# Side-chain replacements in a minibinder against an IS110 family transposase

The target is an IS110 family transposase from Escherichia, possibly a single domain of it.

Target sequence: MSDSVTVGIDVSKLTLDVHVSPAQLRQTLSNSDAGFAELKTLLSMQQVSLVLLESTGGDEDAVVCFLQSLGYDVSVINPRQARDFARSMGRLAKTDRIDAELLAQRASVIDSRPDRTRFVKKLPMTDVVNWPAWSPVAVRL

Starting binder sequence: NDEEAEEELEKIIELANRIYRRYRRLSRKYSDNPKELRRIRRIFRFIWRNLKARYESVEARLQ

Folding the sequences together gives this model.
Amino acid sequence: MSDSVTVGIDVSKLTLDVHVSPAQLRQTLSNSDAGFAELKTLLSMQQVSLVLLESTGGDEDAVVCFLQSLGYDVSVINPRQARDFARSMGRLAKTDRIDAELLAQRASVIDSRPDRTRFVKKLPMTDVVNWPAWSPVAVRL
Amino acid sequence: NDEEAEEELEKIIELANRIYRRYRRLSRKYSDNPKELRRIRRIFRFIWRNLKARYESVEARLQ
């Protein structure tokens, strides 16, 4: 009986490498609107409790926004934190980047903690945008 | 109930503001790269359409 899953996403400029744990589902999607549509479908089939990404110099910004817009809890860690976790798990990763499977494992560890909410990326306070009128570039008003 | 719907609308508005600021930062970062700007615009248009649909669905429950 597996009620929920955690997700790790390894983001690059062009791709999203997605790993769903414990189900061990793996997909490589484009870092684009088409890939985001596929990601939405993939995650809608699961009860996702936490998504973890590594920060990659801004390439993750759009997909983090997207996941939050769908209502998912998202955690973003920096490369040093990802590398520290890999070493604590006995992984011999020699690269600067950590794979999506390891990120999904870290998400599972975080998700099991009583203080998990400390790791969920919070929405900043901001000025209210009038939804119907604000986006002349992206959508006709 | 109505209170739950109103709280969700507030969260969606907060998300919309965050998404708008990120879109503007990325547009400025890539202001001299037309190919990247088109990619970013397409992505954020998709995000906006999904968030707008969610907002309208929740708003309709208050009617």

All structures and binding effects described here are computed, not measured.

## Mutant 1

Changing the binder's Ile13 to Met, Phe44 to Leu and Lys52 to Ser gives a mutant that ranks far lower than the starting design. No reliable bound structure emerges. Of the original residues, only Phe44, on the second helix, rests firmly against the target, at Ala62. A smaller leucine may fill that space poorly, although the three replacements cannot be separated.

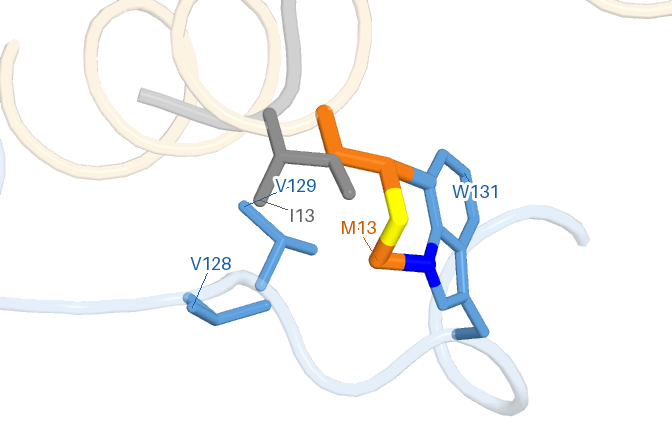
Binder Ile13 to Met beside target Val128, Val129 and Trp131, with the old side chain gray, the new one orange and target residues blue. Dashes in these pictures mark polar contacts in a single prediction; only those that persist from model to model count as bonds in the text.

## Mutant 2

With Ile19 to Leu and Glu36 to Val, predicted affinity is essentially unchanged. On the first helix, Leu19 keeps isoleucine's contact with the target's Cys65 and adds Ser69 and Leu123, while Val36 gives up a faint touch on target Lys13. Gains and losses elsewhere may cancel, and the starting design remains the best design so far.

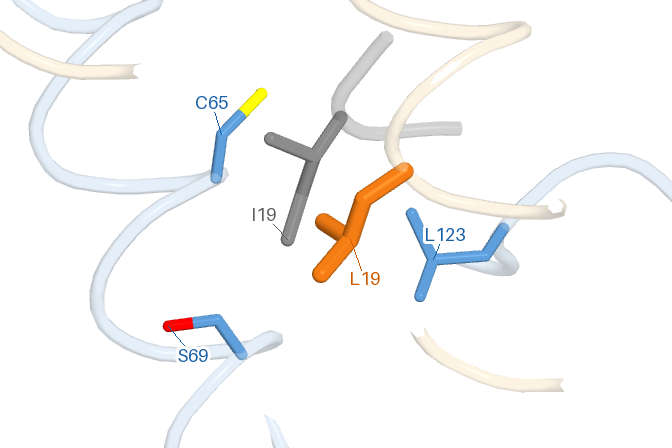
Ile19 to Leu, with target Cys65, Ser69 and Leu123.

## Mutant 3

Tyr20 to Gly and Trp48 to Arg leave the ranking about level. Position 20 has no steady partner before or after. Trp48 lies against the target's Trp134, which arginine only grazes as the binder shifts, so this aromatic pairing appears dispensable. Neither replacement is kept.

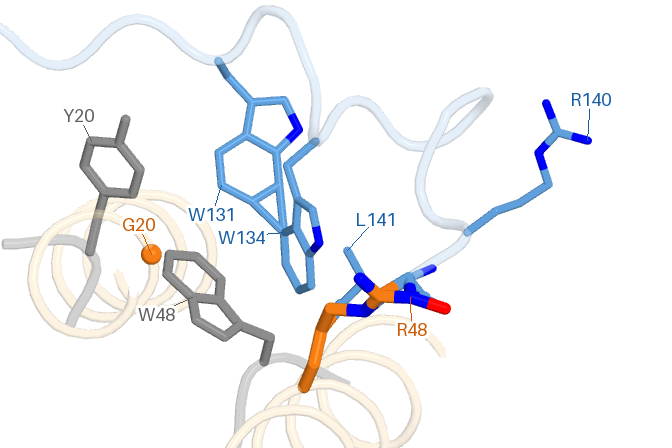
Trp48 to Arg and Tyr20 to Gly, with target Trp131 and Trp134.

## Mutant 4

The mutant carrying Arg18 to Leu, Tyr20 to Val and Arg49 to His comes out even in the prediction. Leu18 removes a positive charge near the target's Lys121 and trades contact with Leu123 for Cys65 and Gln68, keeping Pro124. Positions 20 and 49 still lack steady partners. Any relief of repulsion brings no net benefit, and the mutant is set aside.

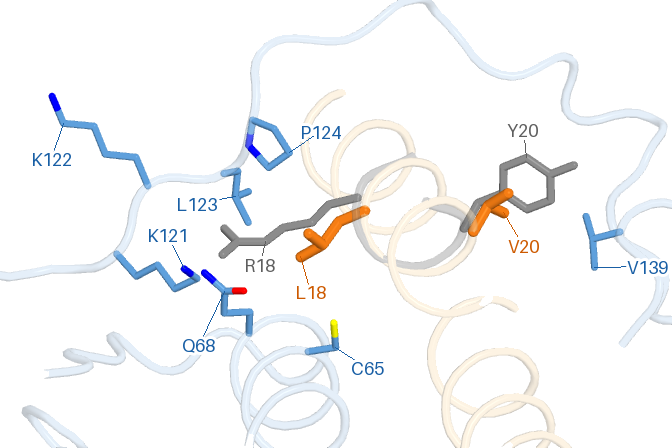
Arg18 to Leu and Tyr20 to Val, with target Cys65, Gln68, Lys121, Leu123 and Pro124.

## Mutant 5

After Tyr20 to Met, Arg42 to Tyr and Ile47 to Tyr, predicted affinity falls sharply. The binder's placement becomes uncertain. Originally, Arg42 lies against the target's acidic Asp33, and Ile47 against its Phe36 and Phe66. The tyrosines may remove a helpful charge at the first site and crowd a hydrophobic patch at the second.

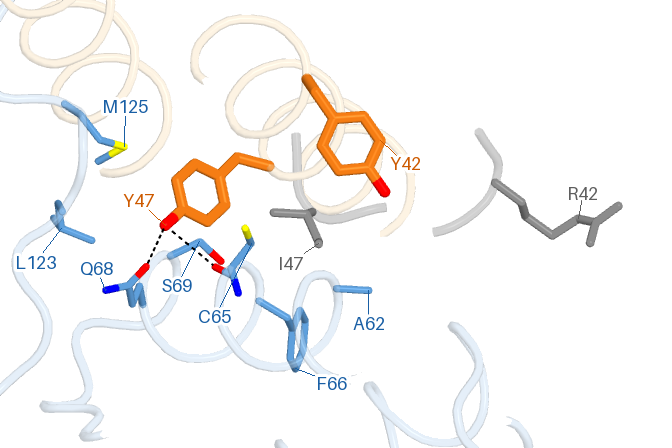
Ile47 to Tyr and Arg42 to Tyr, with target Ala62, Cys65 and Phe66.

## Mutant 6

Combining Leu15 to Ser, Leu26 to Thr and Arg54 to Tyr yields a mutant predicted to bind worse. It has no dependable docking position. Leu15 normally covers the target's Gln68, Ser69 and Leu123, a surface that serine is probably too small to span. Arg54's hydrogen bond to the backbone of target Ser69 is also at stake, whereas Leu26 only brushes target Asp61.

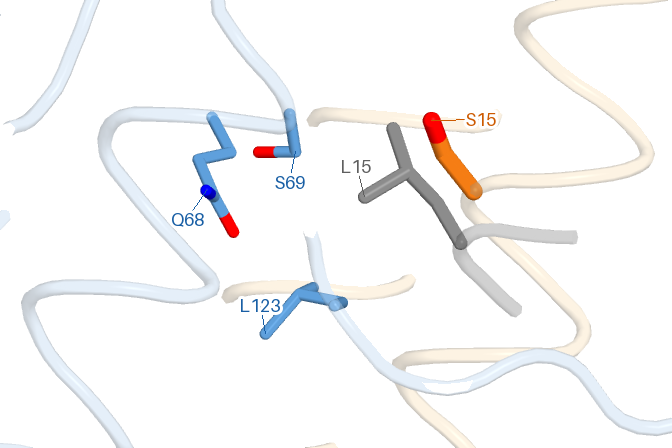
Leu15 to Ser, with target Gln68, Ser69 and Leu123.

## Mutant 7

Leu15 to Trp, Arg21 to Ala and Asn50 to Leu come out behind in the prediction. With the complex poorly defined, only the old contacts offer clues. Tryptophan may be too bulky for leucine's place, and neither alanine nor leucine can reproduce the side-chain hydrogen bonds from Arg21 to target Thr126 and from Asn50 to target Lys40.

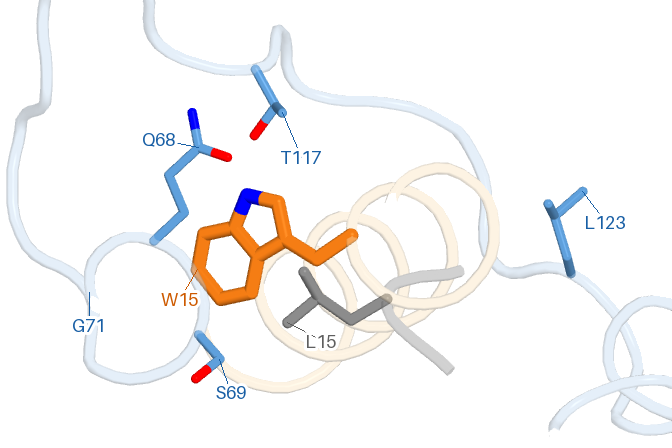
Leu15 to Trp, with target Gln68, Ser69 and Leu123.

## Mutant 8

Glu14 to Asp together with Ile43 to His ranks about the same as the best design so far. Position 14 stays at the fringe, near the target's Thr126. His43, on the second helix, retains isoleucine's contacts with target Ser32 and Phe36 and adds Ala62. This site evidently accepts a moderately sized polar side chain, but the mutant is not carried forward.

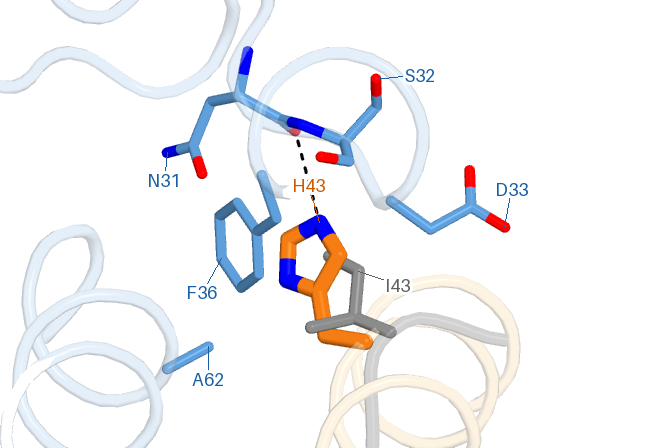
Ile43 to His, with target Ser32, Phe36 and Ala62.

## Mutant 9

With Leu26 to Tyr and Ile43 to Arg, the binder is predicted to bind much worse. No convincing complex forms. The space beside the target's Ser32 and Phe36, which accepts isoleucine or histidine, may not suit a long, charged arginine. Extra bulk at position 26, near target Asp61, could also contribute.

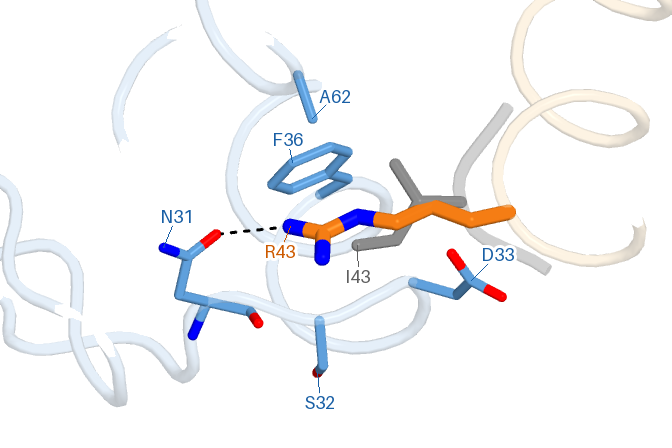
Ile43 to Arg, with target Asn31, Ser32, Phe36 and Ala62.

## Mutant 10

Changing Ile47 to Arg and Leu51 to Arg puts the mutant far behind in the prediction. Its position on the target is unresolved. The original residues sit one helical turn apart, Ile47 against target Phe36 and Phe66, and Leu51 against target Ser69. Burying two charges along this hydrophobic stripe would probably cost more in lost hydration than the surface repays.

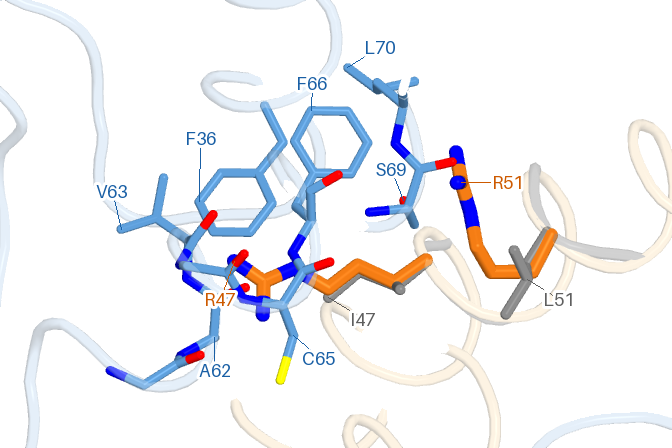
Ile47 to Arg and Leu51 to Arg, with target Phe36, Phe66 and Ser69.

## Mutant 11

For Arg41 to Trp with Phe46 to Lys, predicted affinity falls steeply. The binder finds no trustworthy placement. Arg41 has no regular partner, whereas Phe46 spreads across the target's Asp33, Phe36, Ala37 and Phe66. Putting a charge on that largely nonpolar surface is the likelier cause, even with an aspartate nearby.

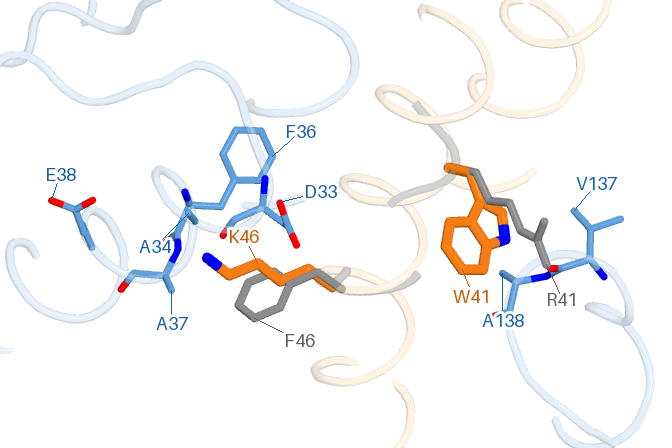
Arg41 to Trp and Phe46 to Lys, with target Asp33, Phe36 and Ala37.

## Mutant 12

The pairing of Asn50 to Ser and Leu51 to Arg ranks much lower. The bound arrangement is again uncertain. Serine may be too short for Asn50's hydrogen bond to the target's Lys40. Arg51 also appears in mutant 10, which strengthens the suspicion that the site over target Ser69 prefers a nonpolar residue.

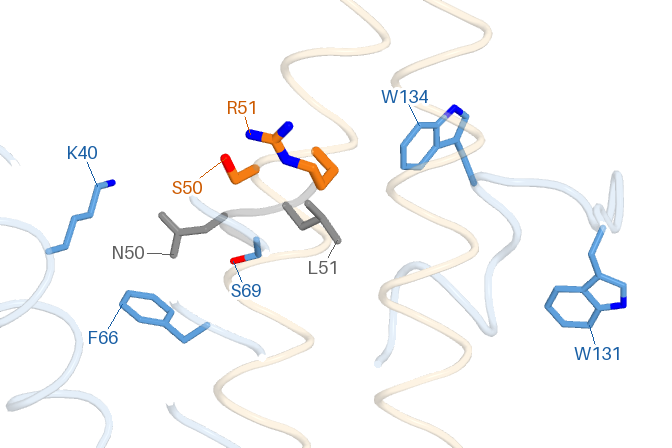
Leu51 to Arg and Asn50 to Ser, with target Lys40, Phe66 and Ser69.

## Mutant 13

A mutant with Tyr23 to Asn, Ile43 to Trp and Arg45 to Tyr is predicted to bind far worse. It lacks a credible bound structure. Tyr23 and Arg45 only skim the target's Val137 and Ala138, respectively, so suspicion falls on position 43. Tryptophan, like arginine, may be too large for the space beside target Ser32 and Phe36.

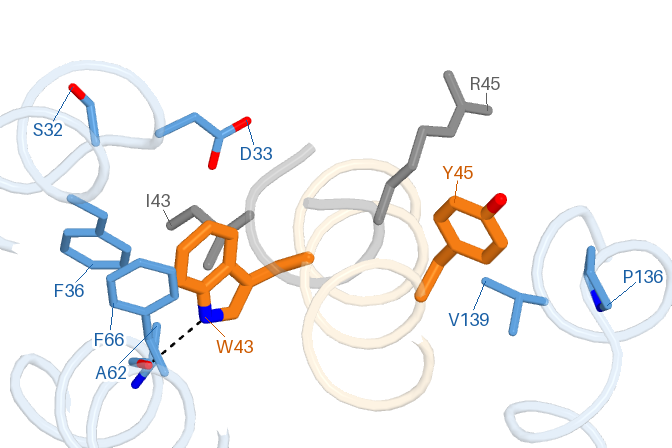
Ile43 to Trp and Arg45 to Tyr, with target Ser32, Phe36 and Ala62.

## Mutant 14

Arg22 to Gln, Phe44 to Asn and Trp48 to Thr come out far behind in the prediction. No clear complex results. The original side chains lean on the target's Cys65, Ala62 and Trp134, respectively, and each replacement is smaller. Since mutant 3 tolerates the loss of Trp48, removing the Phe44 ring is a plausible cause, though not an isolated one.

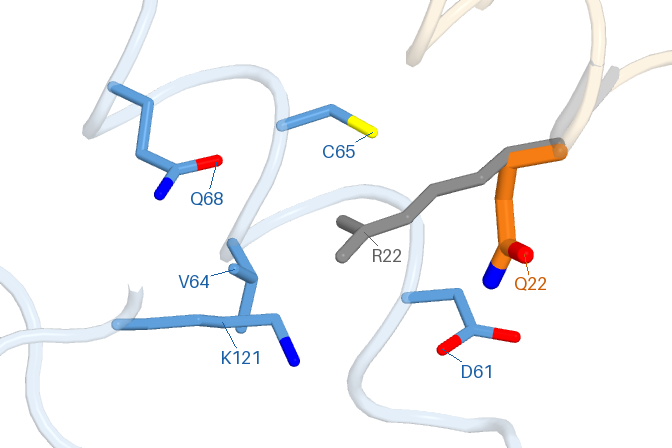
Arg22 to Gln, with target Asp61, Cys65 and Lys121.

## Mutant 15

With Tyr20 to Gly and Ile43 to Gln, predicted affinity rises sharply. Gln43 keeps the contacts with the target's Ser32 and Phe36, adds Ala62, and hydrogen-bonds to both the backbone and side chain of target Asn31. Glutamine seems well matched to this boundary, laying its methylene groups against the helix while its amide reaches the polar loop.

The binder also shifts: Asn50 meets target Leu70, Trp48 meets target Pro136, and Arg22 no longer sits near the like charge of target Lys121. Gly20 has no steady contact and brings no net gain in mutant 3, so Gln43 is the likelier source of the improvement, although neither is tested alone. Both replacements are carried forward in the new best design so far.

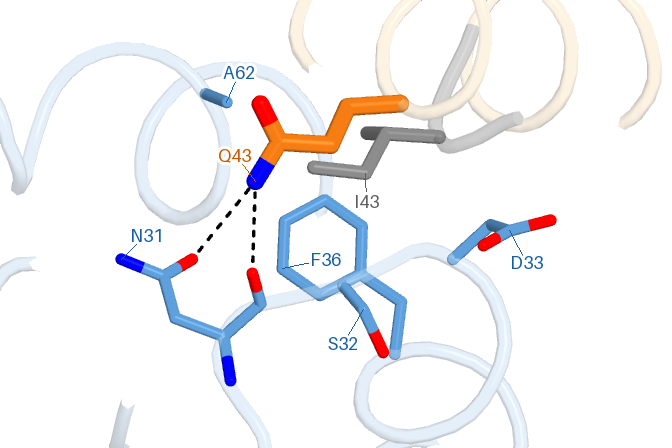
Ile43 to Gln, with target Asn31, Ser32, Phe36 and Ala62.

## Mutant 16

Adding Glu6 to Asp, Phe44 to Tyr and Phe46 to His makes the design rank far lower than mutant 15. His46 loses all of phenylalanine's steady contacts, with the target's Asp33, Phe36, Ala37 and Phe66. Tyr44 keeps target Cys65 but loses Ala62, and Asp6 gives up a marginal touch on target Met125. The binder moves, also breaking Arg39's hydrogen bond to target Asn31. More polar rings appear to suit this hydrophobic patch poorly.

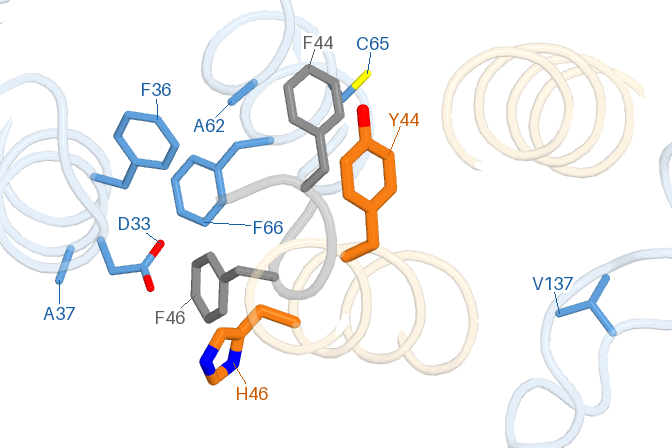
Phe46 to His and Phe44 to Tyr, with target Phe36, Ala62, Cys65 and Phe66.

## Mutant 17

On changing Asp2 to Lys and Lys29 to His, predicted affinity falls a long way. Position 2 has no steady contact in either form. Lys29, late in the first helix, donates a hydrogen bond to the backbone of the target's Gly57, which the shorter histidine fails to make as the binder shifts. That loss may matter, but it hardly explains so large a drop by itself.

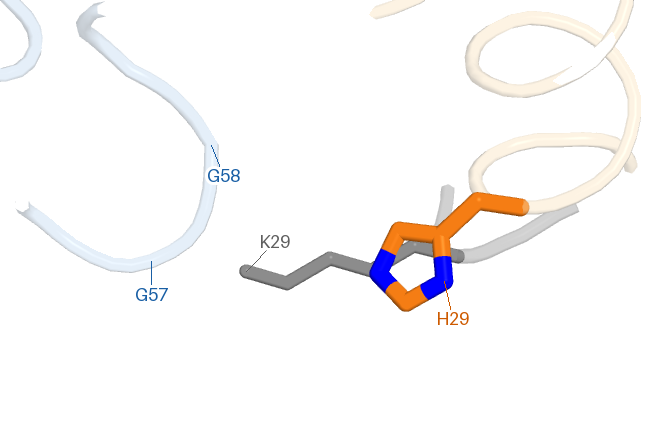
Lys29 to His, with target Gly57 and Gly58.

## Mutant 18

The mutant with Arg22 to Met, Phe46 to Leu and Trp48 to Arg is predicted to bind better than mutant 15. Met22 keeps the contact with the target's Cys65 and adds Asp61. Leu46 holds target Asp33 and Phe66 but releases Phe36 and Ala37; unlike lysine or histidine, it preserves the site's nonpolar character. Where Trp48 touches target Trp131, Pro136 and Val137, Arg48 lies against Trp131 and Trp134, possibly gaining cation–π attraction.

As the binder settles differently, Ile19 reaches target Trp131 and Asn50 loses its hydrogen bond to target Lys40. No single replacement can take the credit, particularly as Arg48 brings no net gain in mutant 3. All three are retained in the new best design so far.

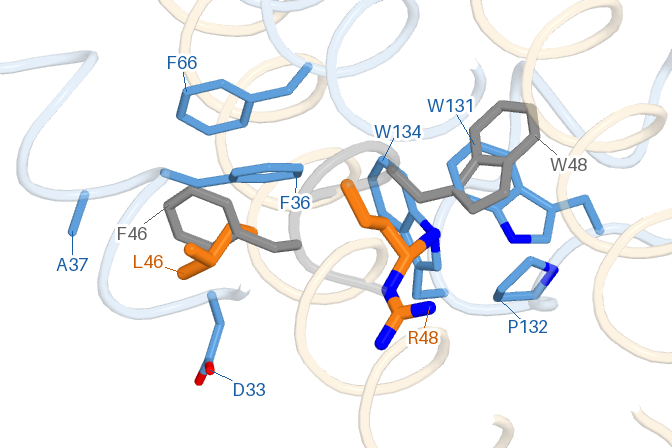
Trp48 to Arg and Phe46 to Leu, with target Asp33, Phe66, Trp131 and Trp134.

## Mutant 19

Ile13 to Ala and Lys52 to Met leave predicted affinity about where it is. Position 13 exchanges contact with the target's Val137 for a light touch on Trp134, and position 52 moves from target Trp134 to Pro136. Both positions appear tolerant, and neither replacement is kept.

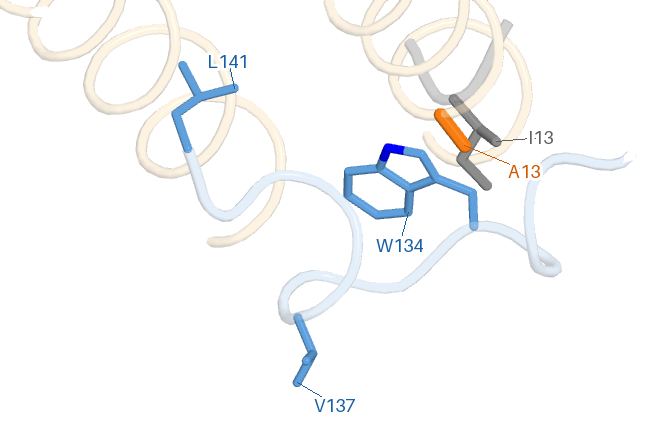
Ile13 to Ala, with target Trp134, Val137 and Leu141.

## The final design and the target's preferences

The best design overall is mutant 18, which ranks far higher than the start and has a confidently predicted interface. It carries Tyr20 to Gly, Arg22 to Met, Ile43 to Gln, Phe46 to Leu and Trp48 to Arg.

Final binder sequence: NDEEAEEELEKIIELANRIGRMYRRLSRKYSDNPKELRRIRRQFRLIRRNLKARYESVEARLQ

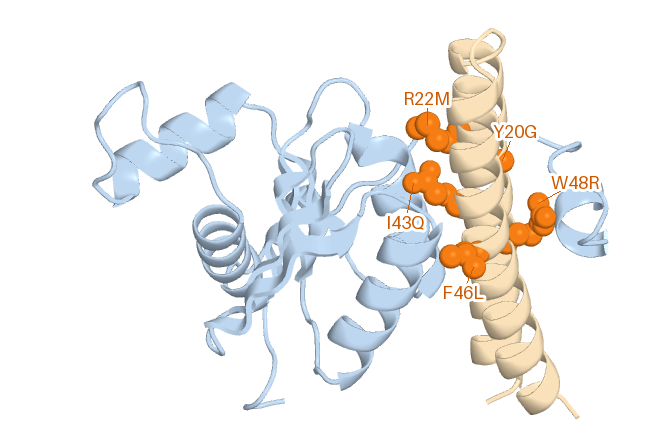
The whole final complex, with the target pale blue, the binder pale orange and side chains that differ from the start as orange spheres.

The predictions favor a hydrophobic face over the target's Ala62, Cys65, Phe66 and Ser69. The binder's second helix supplies Phe44, Leu46, Ile47 and Leu51, supported by Leu15, Ile19 and Met22 on the first. Position 46 accepts leucine or phenylalanine, while every mutant that alters position 15, 44, 47 or 51 ranks lower.

Around that face, they favor polar groups that reach specific partners. Binder Gln43 and Arg39 hydrogen-bond to target Asn31, Arg21 to target Thr126, Asn50 to target Ser69, and Arg54 to the backbone of target Gln68. Position 48 accepts arginine or tryptophan beside the target's tryptophans.

The changes to avoid, on these predictions, are charged or more polar side chains at binder positions 44, 46, 47 and 51, and oversized ones at 43. Lys29 is also worth keeping, although its bond to target Gly57 is not among the final contacts. Because every mutant combines replacements, these preferences remain inferences from the overall pattern.